# Side-chain swaps in a nanobody against a Cdc6 C-terminal domain-containing protein

The target was a Cdc6 C-terminal domain-containing protein from Thermococcaceae.

Target sequence: MIEKIIQTLVDWGMVPHRQKTKAETIRTITNMLEAIKHEYDGKLPRWELKHFVQRFSRNSGFSERQIYRYINSLRALGFLDDYVELSTGKHYIVLSKRFGSRMLDLYRKYRAWLEE

Starting nanobody, numbered sequentially along the chain: EVQLVESGGRLVRTGGSLRLSCAASGYDSSIPYAGWFRQAPGKEREVVAAISRSGGNTWYADSVKGRFTISRDNAKNTVYLQMNSLKPEDTAVYYCARIRGYILYSDPDANVAYWGQGTQVTVSS

Predicted complex (target, then binder):
């Protein structure tokens, strides 16, 4: 469940937030990832990004600037990436496996160090 | 099966121009795009430009649009990057590549089938 992963990352300080809005941060990020996965089939068209941000700003009470900051945090963590289809030049924001790959690599390295 | 060799990287002054070449040995008809990537010291490798096999489709990163031009000469199996109005922030190792049909910005290796060795471009102030 993605919400538990996001809660853990927020608890670890990996996503900037204010203490009094922590729960809404977790809910908003979770809902954005769920929407990209289920409503956009994993690929949010970049030309729809402004409307997407406006939607989640309205639903959460966070400013649009803050919603863009959360999206950028998700890029940095490897949940989202930018994707360009070369035949059309169209740009998408996509769900990425990079977060999972990074965690597996870290697990493998830490296990190796423990077993020395 | 495809080897790519870049040439033309050197030191140039701000505002100068430079043309990079990428000669290919071999051919892979299943890989329809060629491109240029760059990596500045301490930074992740980024896509600069891409071109279709026919040359009919080109794509440019915003940071170079209007200053750089990608082209190709299929008779010579060579891809070019003309770099004009160079700035110190263009300093990087430049790599040519053969690319499947899309680019992932934070995982450039995901869709690159073949890389060149890289050529250094340094832009002095």
């Amino acid at each position: 469940m993605i919400e538990k992963i996001i809660q853990t990352l927020v608890d670890w300080g990996m996503v900037p937030h204010r203490q009094k809005t922590k729960a809404e941060t977790i809910r908003t990020i979770t809902n954005m990832l769920e929407a990209i996965k289920h409503e956009y089939d994993g690929k949010l068209p970049r030309w729809e990004l402004k409307h997407f941000v406006q939607r989640f700003s309205r639903n959460s009470g966070f400013s649009e600037r803050q919603i863009y900051r959360y999206i950028n945090s998700l890029r940095a963590l490897g949940f989202l990436d930018d994707y360009v289809e070369l035949s059309t030049g169209k740009h998408y924001i996509v769900l990425s496996k990079r977060f999972g790959s990074r965690m597996l690599d870290l697990y493998r390295k830490y296990r190796a160090w423990l077993e020395e | 099966e495809v080897q790519l060799v870049e040439s033309g990287g050197r030191l140039v002054r701000t505002g100068g121009s430079l043309r990079l070449s990428c000669a290919a040995s071999g051919y892979d008809s299943s890989i329809p795009y060629a491109g240029w990537f760059r990596q500045a010291p301490g930074k992740e490798r980024e896509v600069v430009a891409a071109i279709s096999r026919s040359g009919g489709n080109t794509w440019y990163a915003d940071s170079v649009k209007g200053r750089f031009t990608i082209s190709r000469d299929n008779a010579k199996n060579t891809v070019y990057l003309q770099m004009n109005s160079l700035k110190p922030e263009d300093t990087a190792v430049y790599y040519c590549a053969r690319i499947r049909g899309y680019i992932l910005y934070s995982d450039p290796d995901a869709n690159v089938a073949y890389w060149g060795q890289g050529t250094q471009v340094t832009v002095s102030s």

All structures and outcomes here were predicted rather than measured, and real binding may differ.

## Y102L and Y105H

Two swaps in the binder's CDR3, Y to L at position 102 and Y to H at position 105, made the modelled interaction weaker. In the starting design, Y102 rested against target Y83. Y105 touched target D82, V84 and H91, and its backbone hydrogen-bonded to that of D82. The variant could not be placed reliably, so its contacts were unknown. Losing either tyrosine's broad ring may have cost useful packing. The starting design remained the incumbent, the best so far.

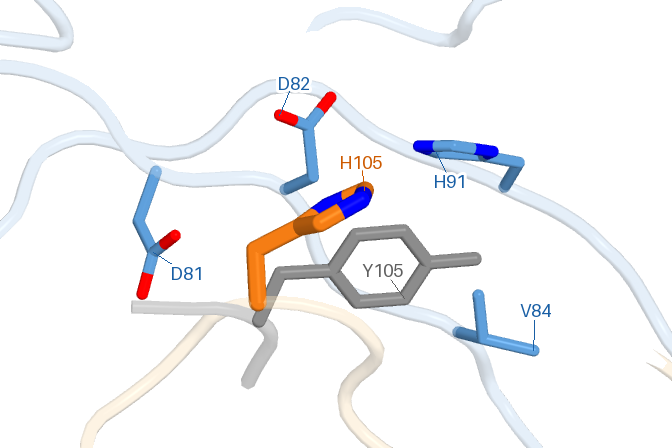
Y105H laid onto the earlier pose, with the old side chain in gray, the new one in orange and target D81, D82, V84 and H91 in blue. The close-ups each come from a single predicted structure, whose polar contacts are dashed; the text counts only contacts that most of the models share.

## I103M

Swapping I to M at position 103 in CDR3 was expected to reduce affinity sharply. I103 had paired its backbone with that of target V84 while its side chain lay against target L86. With methionine, no dependable binding geometry emerged. Both residues are hydrophobic, which suggested that shape mattered: the stiffer, beta-branched isoleucine may have better supported an extended backbone beside the target's strand.

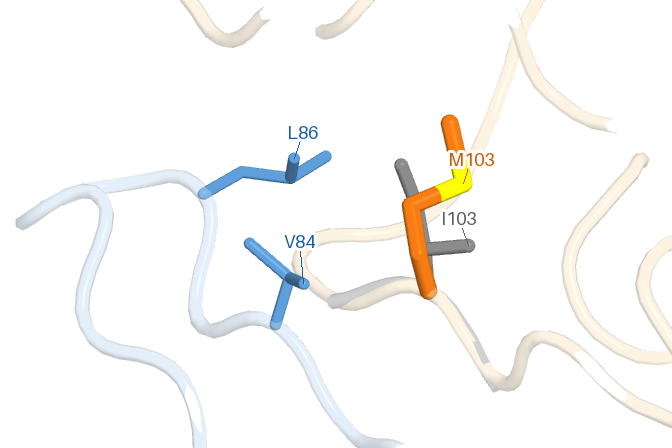
I103M beside target V84 and L86.

## Y105P

With Y to P at position 105, the modelled interaction became much weaker. The variant had no trustworthy pose, but the old contacts offered a likely reason. Y105 had shared a backbone hydrogen bond with target D82, and proline, which lacks an amide hydrogen and restricts the backbone, is poorly suited to strand pairing.

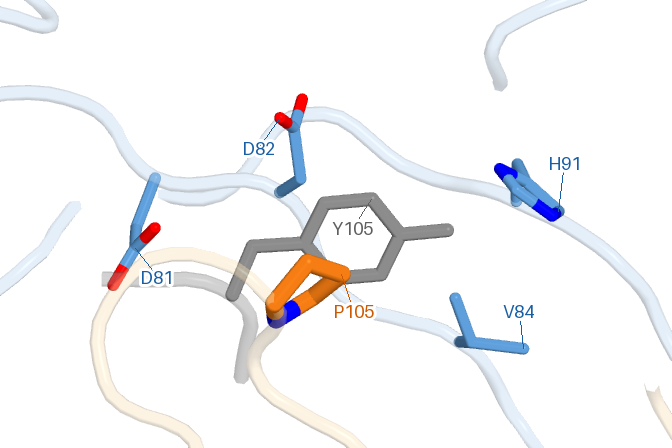
Y105P with target D81, D82, V84 and H91.

## I103R and Y105H

This variant combined I to R at position 103 with Y to H at position 105, and was expected to reduce affinity greatly. Its position on the target was uncertain. Arginine would have brought a charge to where isoleucine had met the nonpolar target L86, while histidine offered a smaller ring to target D82, V84 and H91. Either swap could have contributed.

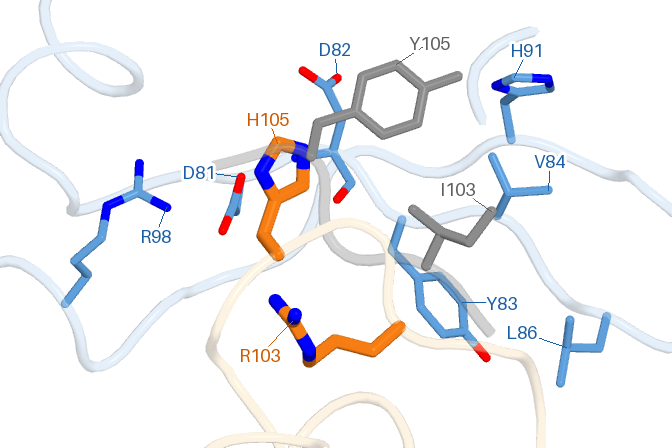
I103R and Y105H with target D81 through V84, L86, H91 and R98.

## I103V

The modelled interaction weakened when I was swapped to V at position 103. Like isoleucine, valine made the backbone hydrogen bond with target V84 and touched target L86, so no lost contact explained the result. Being one carbon smaller, it may have fitted less snugly. Its beta branch might explain why it cost less than methionine had.

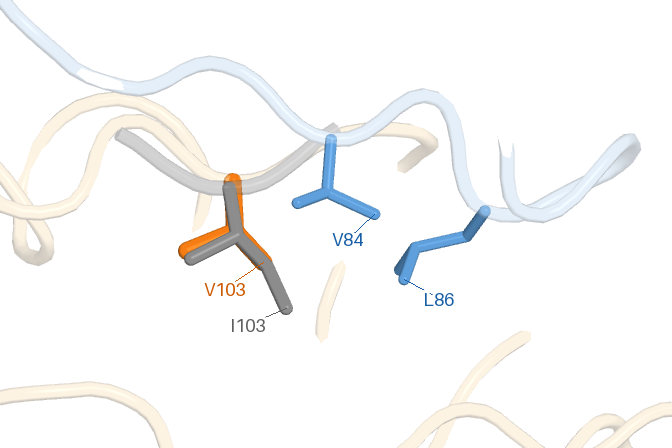
I103V next to target V84 and L86.

## P32N and Y105I

Together, P to N at position 32 in CDR1 and Y to I at position 105 in CDR3 were expected to enhance affinity, and this variant became the incumbent. Position 32 had no consistent target contact before or after. I105 kept the backbone hydrogen bond and packing with target D82, but gave up tyrosine's contacts with target V84 and H91.

The contacts therefore did not account for the gain. Isoleucine's preference for strands may have steadied CDR3, or removing proline may have relaxed CDR1, but neither swap was tested alone.

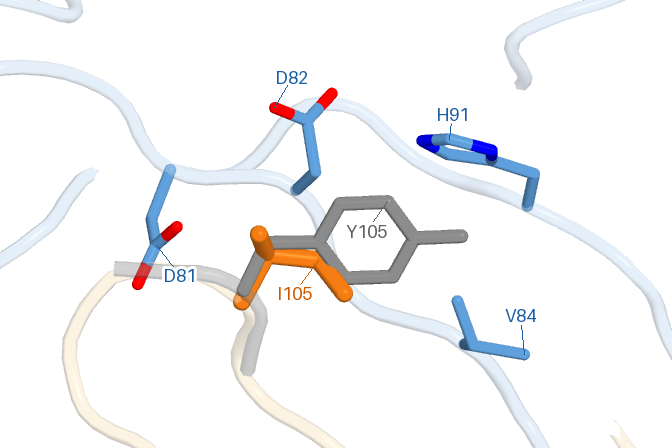
Y105I with target D81, D82, V84 and H91.

## N32K and A110P

A weaker modelled interaction followed from N to K at position 32 and A to P at position 110, and neither swap was kept. Neither the CDR1 site nor the CDR3 site engaged the target steadily, with the old residues or the new. The cause was presumably indirect, perhaps the added charge or a loop shape altered by proline.

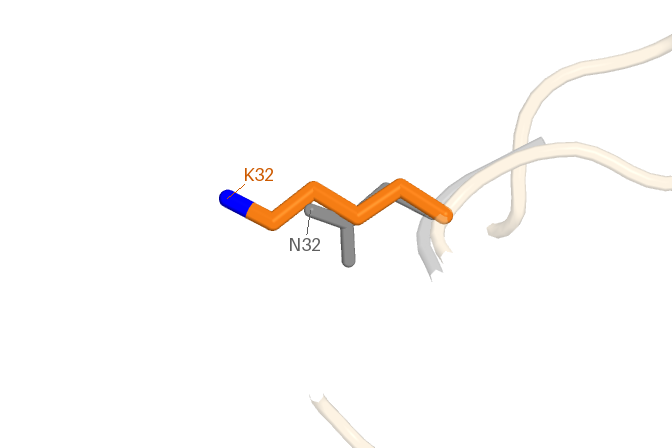
N32K, with no target residue near enough to be drawn.

## Y33S and I105T

Swapping Y to S at position 33 in CDR1 and I to T at position 105 was expected to reduce affinity substantially. Y33 had leaned on target L86 and hydrogen-bonded to the backbone of target S87. Serine lost that bond and only grazed L86. T105 preserved both the backbone pairing and the packing with target D82. The visible losses thus lay at position 33, although the more polar threonine could also have carried a cost.

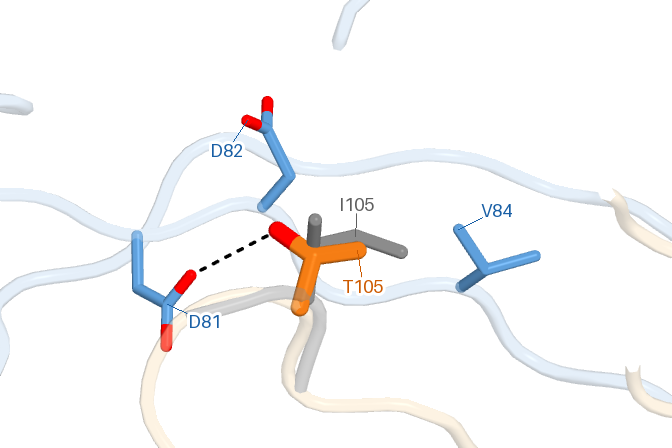
I105T beside target D81, D82 and V84.

## A50T and S106R

The modelled interaction grew stronger with A to T at position 50 in CDR2 and S to R at position 106 in CDR3. Both swaps passed into the new incumbent. T50 touched target L86 as alanine had, while binder W59 lost its contact with target V84.

R106 gave up serine's side-chain hydrogen bond to target D81, but lay against target R75, D81 and R98, with backbone hydrogen bonds to the latter two. Its positive charge sat close to that of R75. The long side chain's extra packing, with the acidic D81 nearby, may have offset the repulsion.

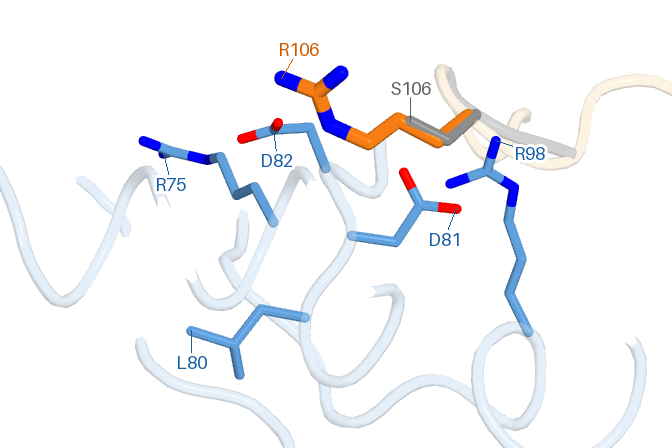
S106R among target R75, L80, D81, D82 and R98.

## Y33R and I103Y

Pairing Y to R at position 33 with I to Y at position 103 left the modelled interaction far weaker. Both original residues had pressed against target L86, and the variant had no reliable placement from which to read new contacts. A charge beside that leucine and a bulky ring in isoleucine's place were both plausible liabilities.

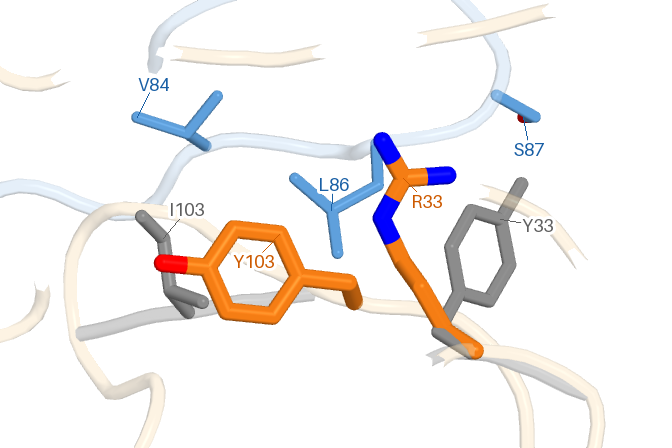
Y33R and I103Y laid onto the earlier pose, with target V84, L86 and S87.

## R106S

Changing R back to S at position 106 was expected to reduce affinity. Serine made backbone hydrogen bonds to target D81 and R98 and regained its side-chain bond to D81. However, arginine's packing against target R75, D81 and R98 disappeared, as did a backbone hydrogen bond from binder I105 to target D81. Because T50 stayed in place, this comparison isolated position 106: arginine was favored over serine despite the like charge nearby, and it was retained.

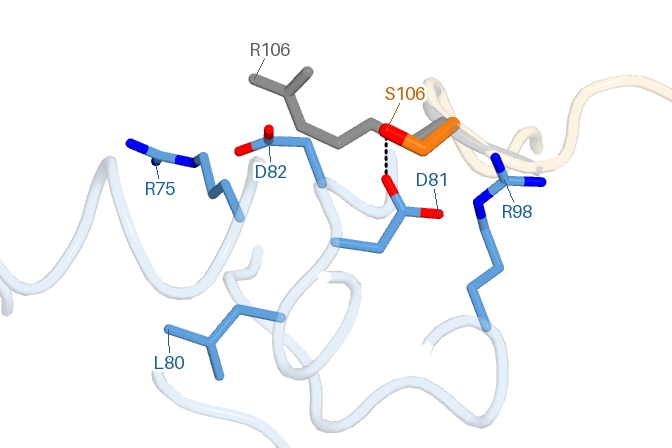
R106S among target R75, L80, D81, D82 and R98.

## Y102L and I103V

The variant carrying Y to L at position 102 and I to V at position 103 had a much weaker modelled interaction. The old side chains had contacted target Y83 and L86, respectively, and the new ones could not be located with confidence. Valine alone had cost less in an earlier background, which hinted that losing the aromatic contact with Y83 added to the damage.

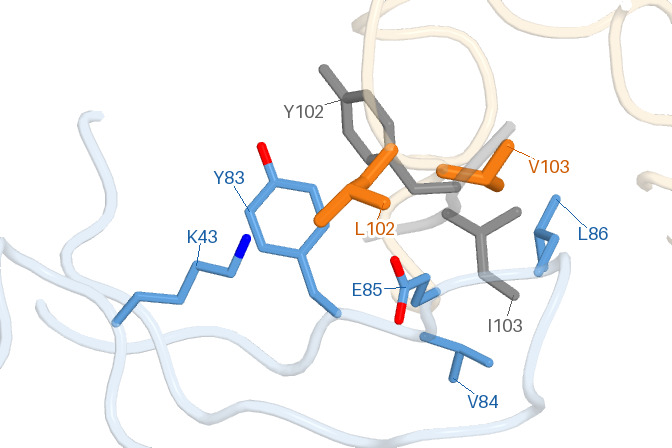
Y102L and I103V with target K43, Y83, V84, E85 and L86.

## Y33S and R106E

Y to S at position 33, this time with R to E at position 106, was expected to reduce affinity markedly. S33 still touched target L86 but lacked the hydrogen bond to target S87. E106 kept the backbone bonds and packing with target D81 and R98, while losing contact with target R75. Elsewhere, binder W59 left target L86, binder I99 reached it, and binder I105 gained a contact with target V84.

Glutamate might seem suited to a site with two arginines, but it also placed a negative charge near D81. Its own effect could not be separated from the loss of Y33.

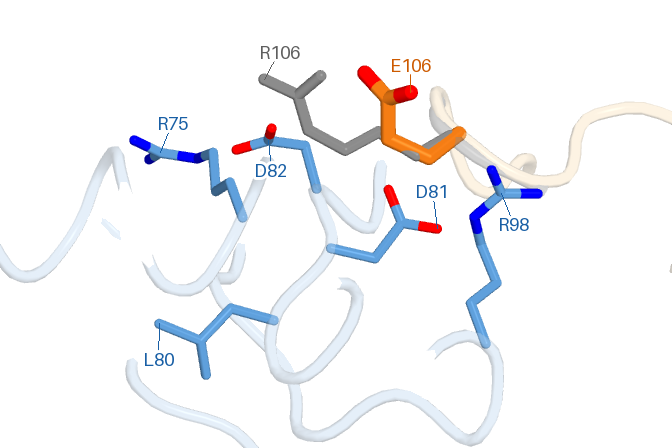
R106E with target R75, L80, D81, D82 and R98.

## Y33L and I105R

After the swaps Y to L at position 33 and I to R at position 105, the modelled interaction was far weaker. The predicted complex was too uncertain to assign contacts. Leucine had no hydroxyl to reproduce tyrosine's bond to target S87. Arginine could in principle have paired with target D81 or D82, but its flexibility may have served the backbone pairing less well than isoleucine's stiffness. The incumbent stood.

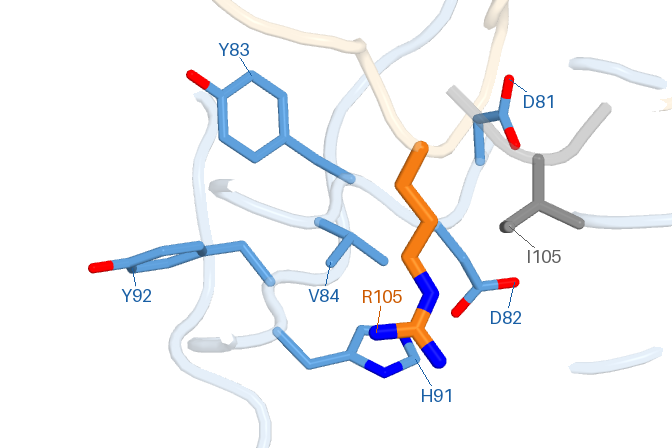
I105R laid onto the earlier pose, with target D81 through V84, H91 and Y92.

## N111S

A single CDR3 swap, N to S at position 111, was expected to enhance affinity, and the variant became the incumbent. Neither residue made a persistent contact with the target, so direct contacts did not explain the gain. The smaller serine may have helped the loop settle into its bound shape.

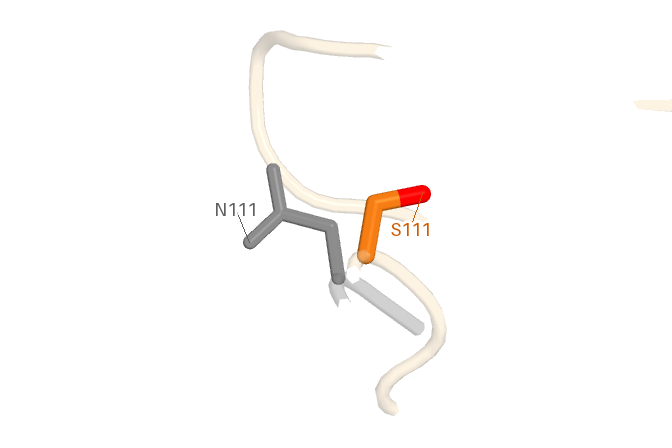
N111S, with no target residue close enough to appear.

## The final design

The best design overall carried P32N, A50T, Y105I, S106R and N111S. Its modelled interaction was far stronger than that of the starting nanobody, and its interface was predicted with confidence.

Final sequence: EVQLVESGGRLVRTGGSLRLSCAASGYDSSINYAGWFRQAPGKEREVVATISRSGGNTWYADSVKGRFTISRDNAKNTVYLQMNSLKPEDTAVYYCARIRGYILIRDPDASVAYWGQGTQVTVSS

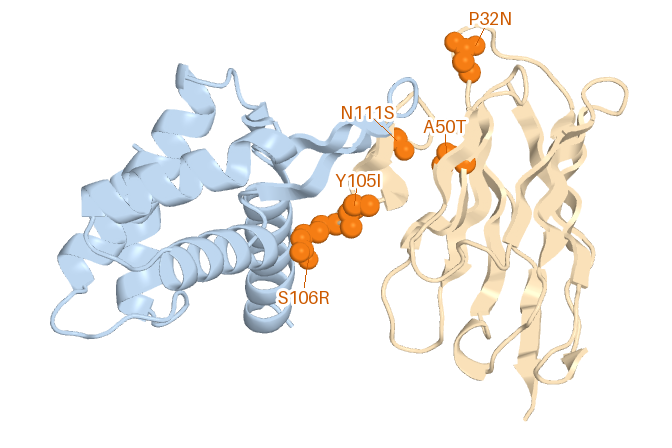
The final complex, with the target in pale blue, the binder in pale orange and the side chains that differ from the start as orange spheres.

## What the predictions favored

The predictions favored a CDR3 running alongside the target's strand, with binder G101, I103 and I105 pairing their backbones with target L86, V84 and D82. Between them, binder Y102 and L104 covered target Y83. Isoleucine was preferred at position 103, where the smaller valine and the unbranched methionine each weakened the modelled interaction. An aromatic ring at 102 and isoleucine at 105 also appeared suitable, though that evidence came from paired swaps.

At one end of the strand, target L86 was surrounded by binder Y33, T50, W59 and I103, and in the final design binder N57 hydrogen-bonded to the backbone of target L86 and S87. Tyrosine looked worth keeping at 33, since every variant lacking it fared much worse, although each carried a second swap. At the other end, target D81 took hydrogen bonds from the backbone of binder I105, R106 and D107, and the long arginine was preferred to serine at 106. Away from the contacts, serine was preferred to asparagine at 111.

The predictions argued against proline in the paired strand and, less directly, against adding charge or shrinking side chains around target L86. They favored an intact run of backbone hydrogen bonds, supported by closely fitting hydrophobic and aromatic side chains.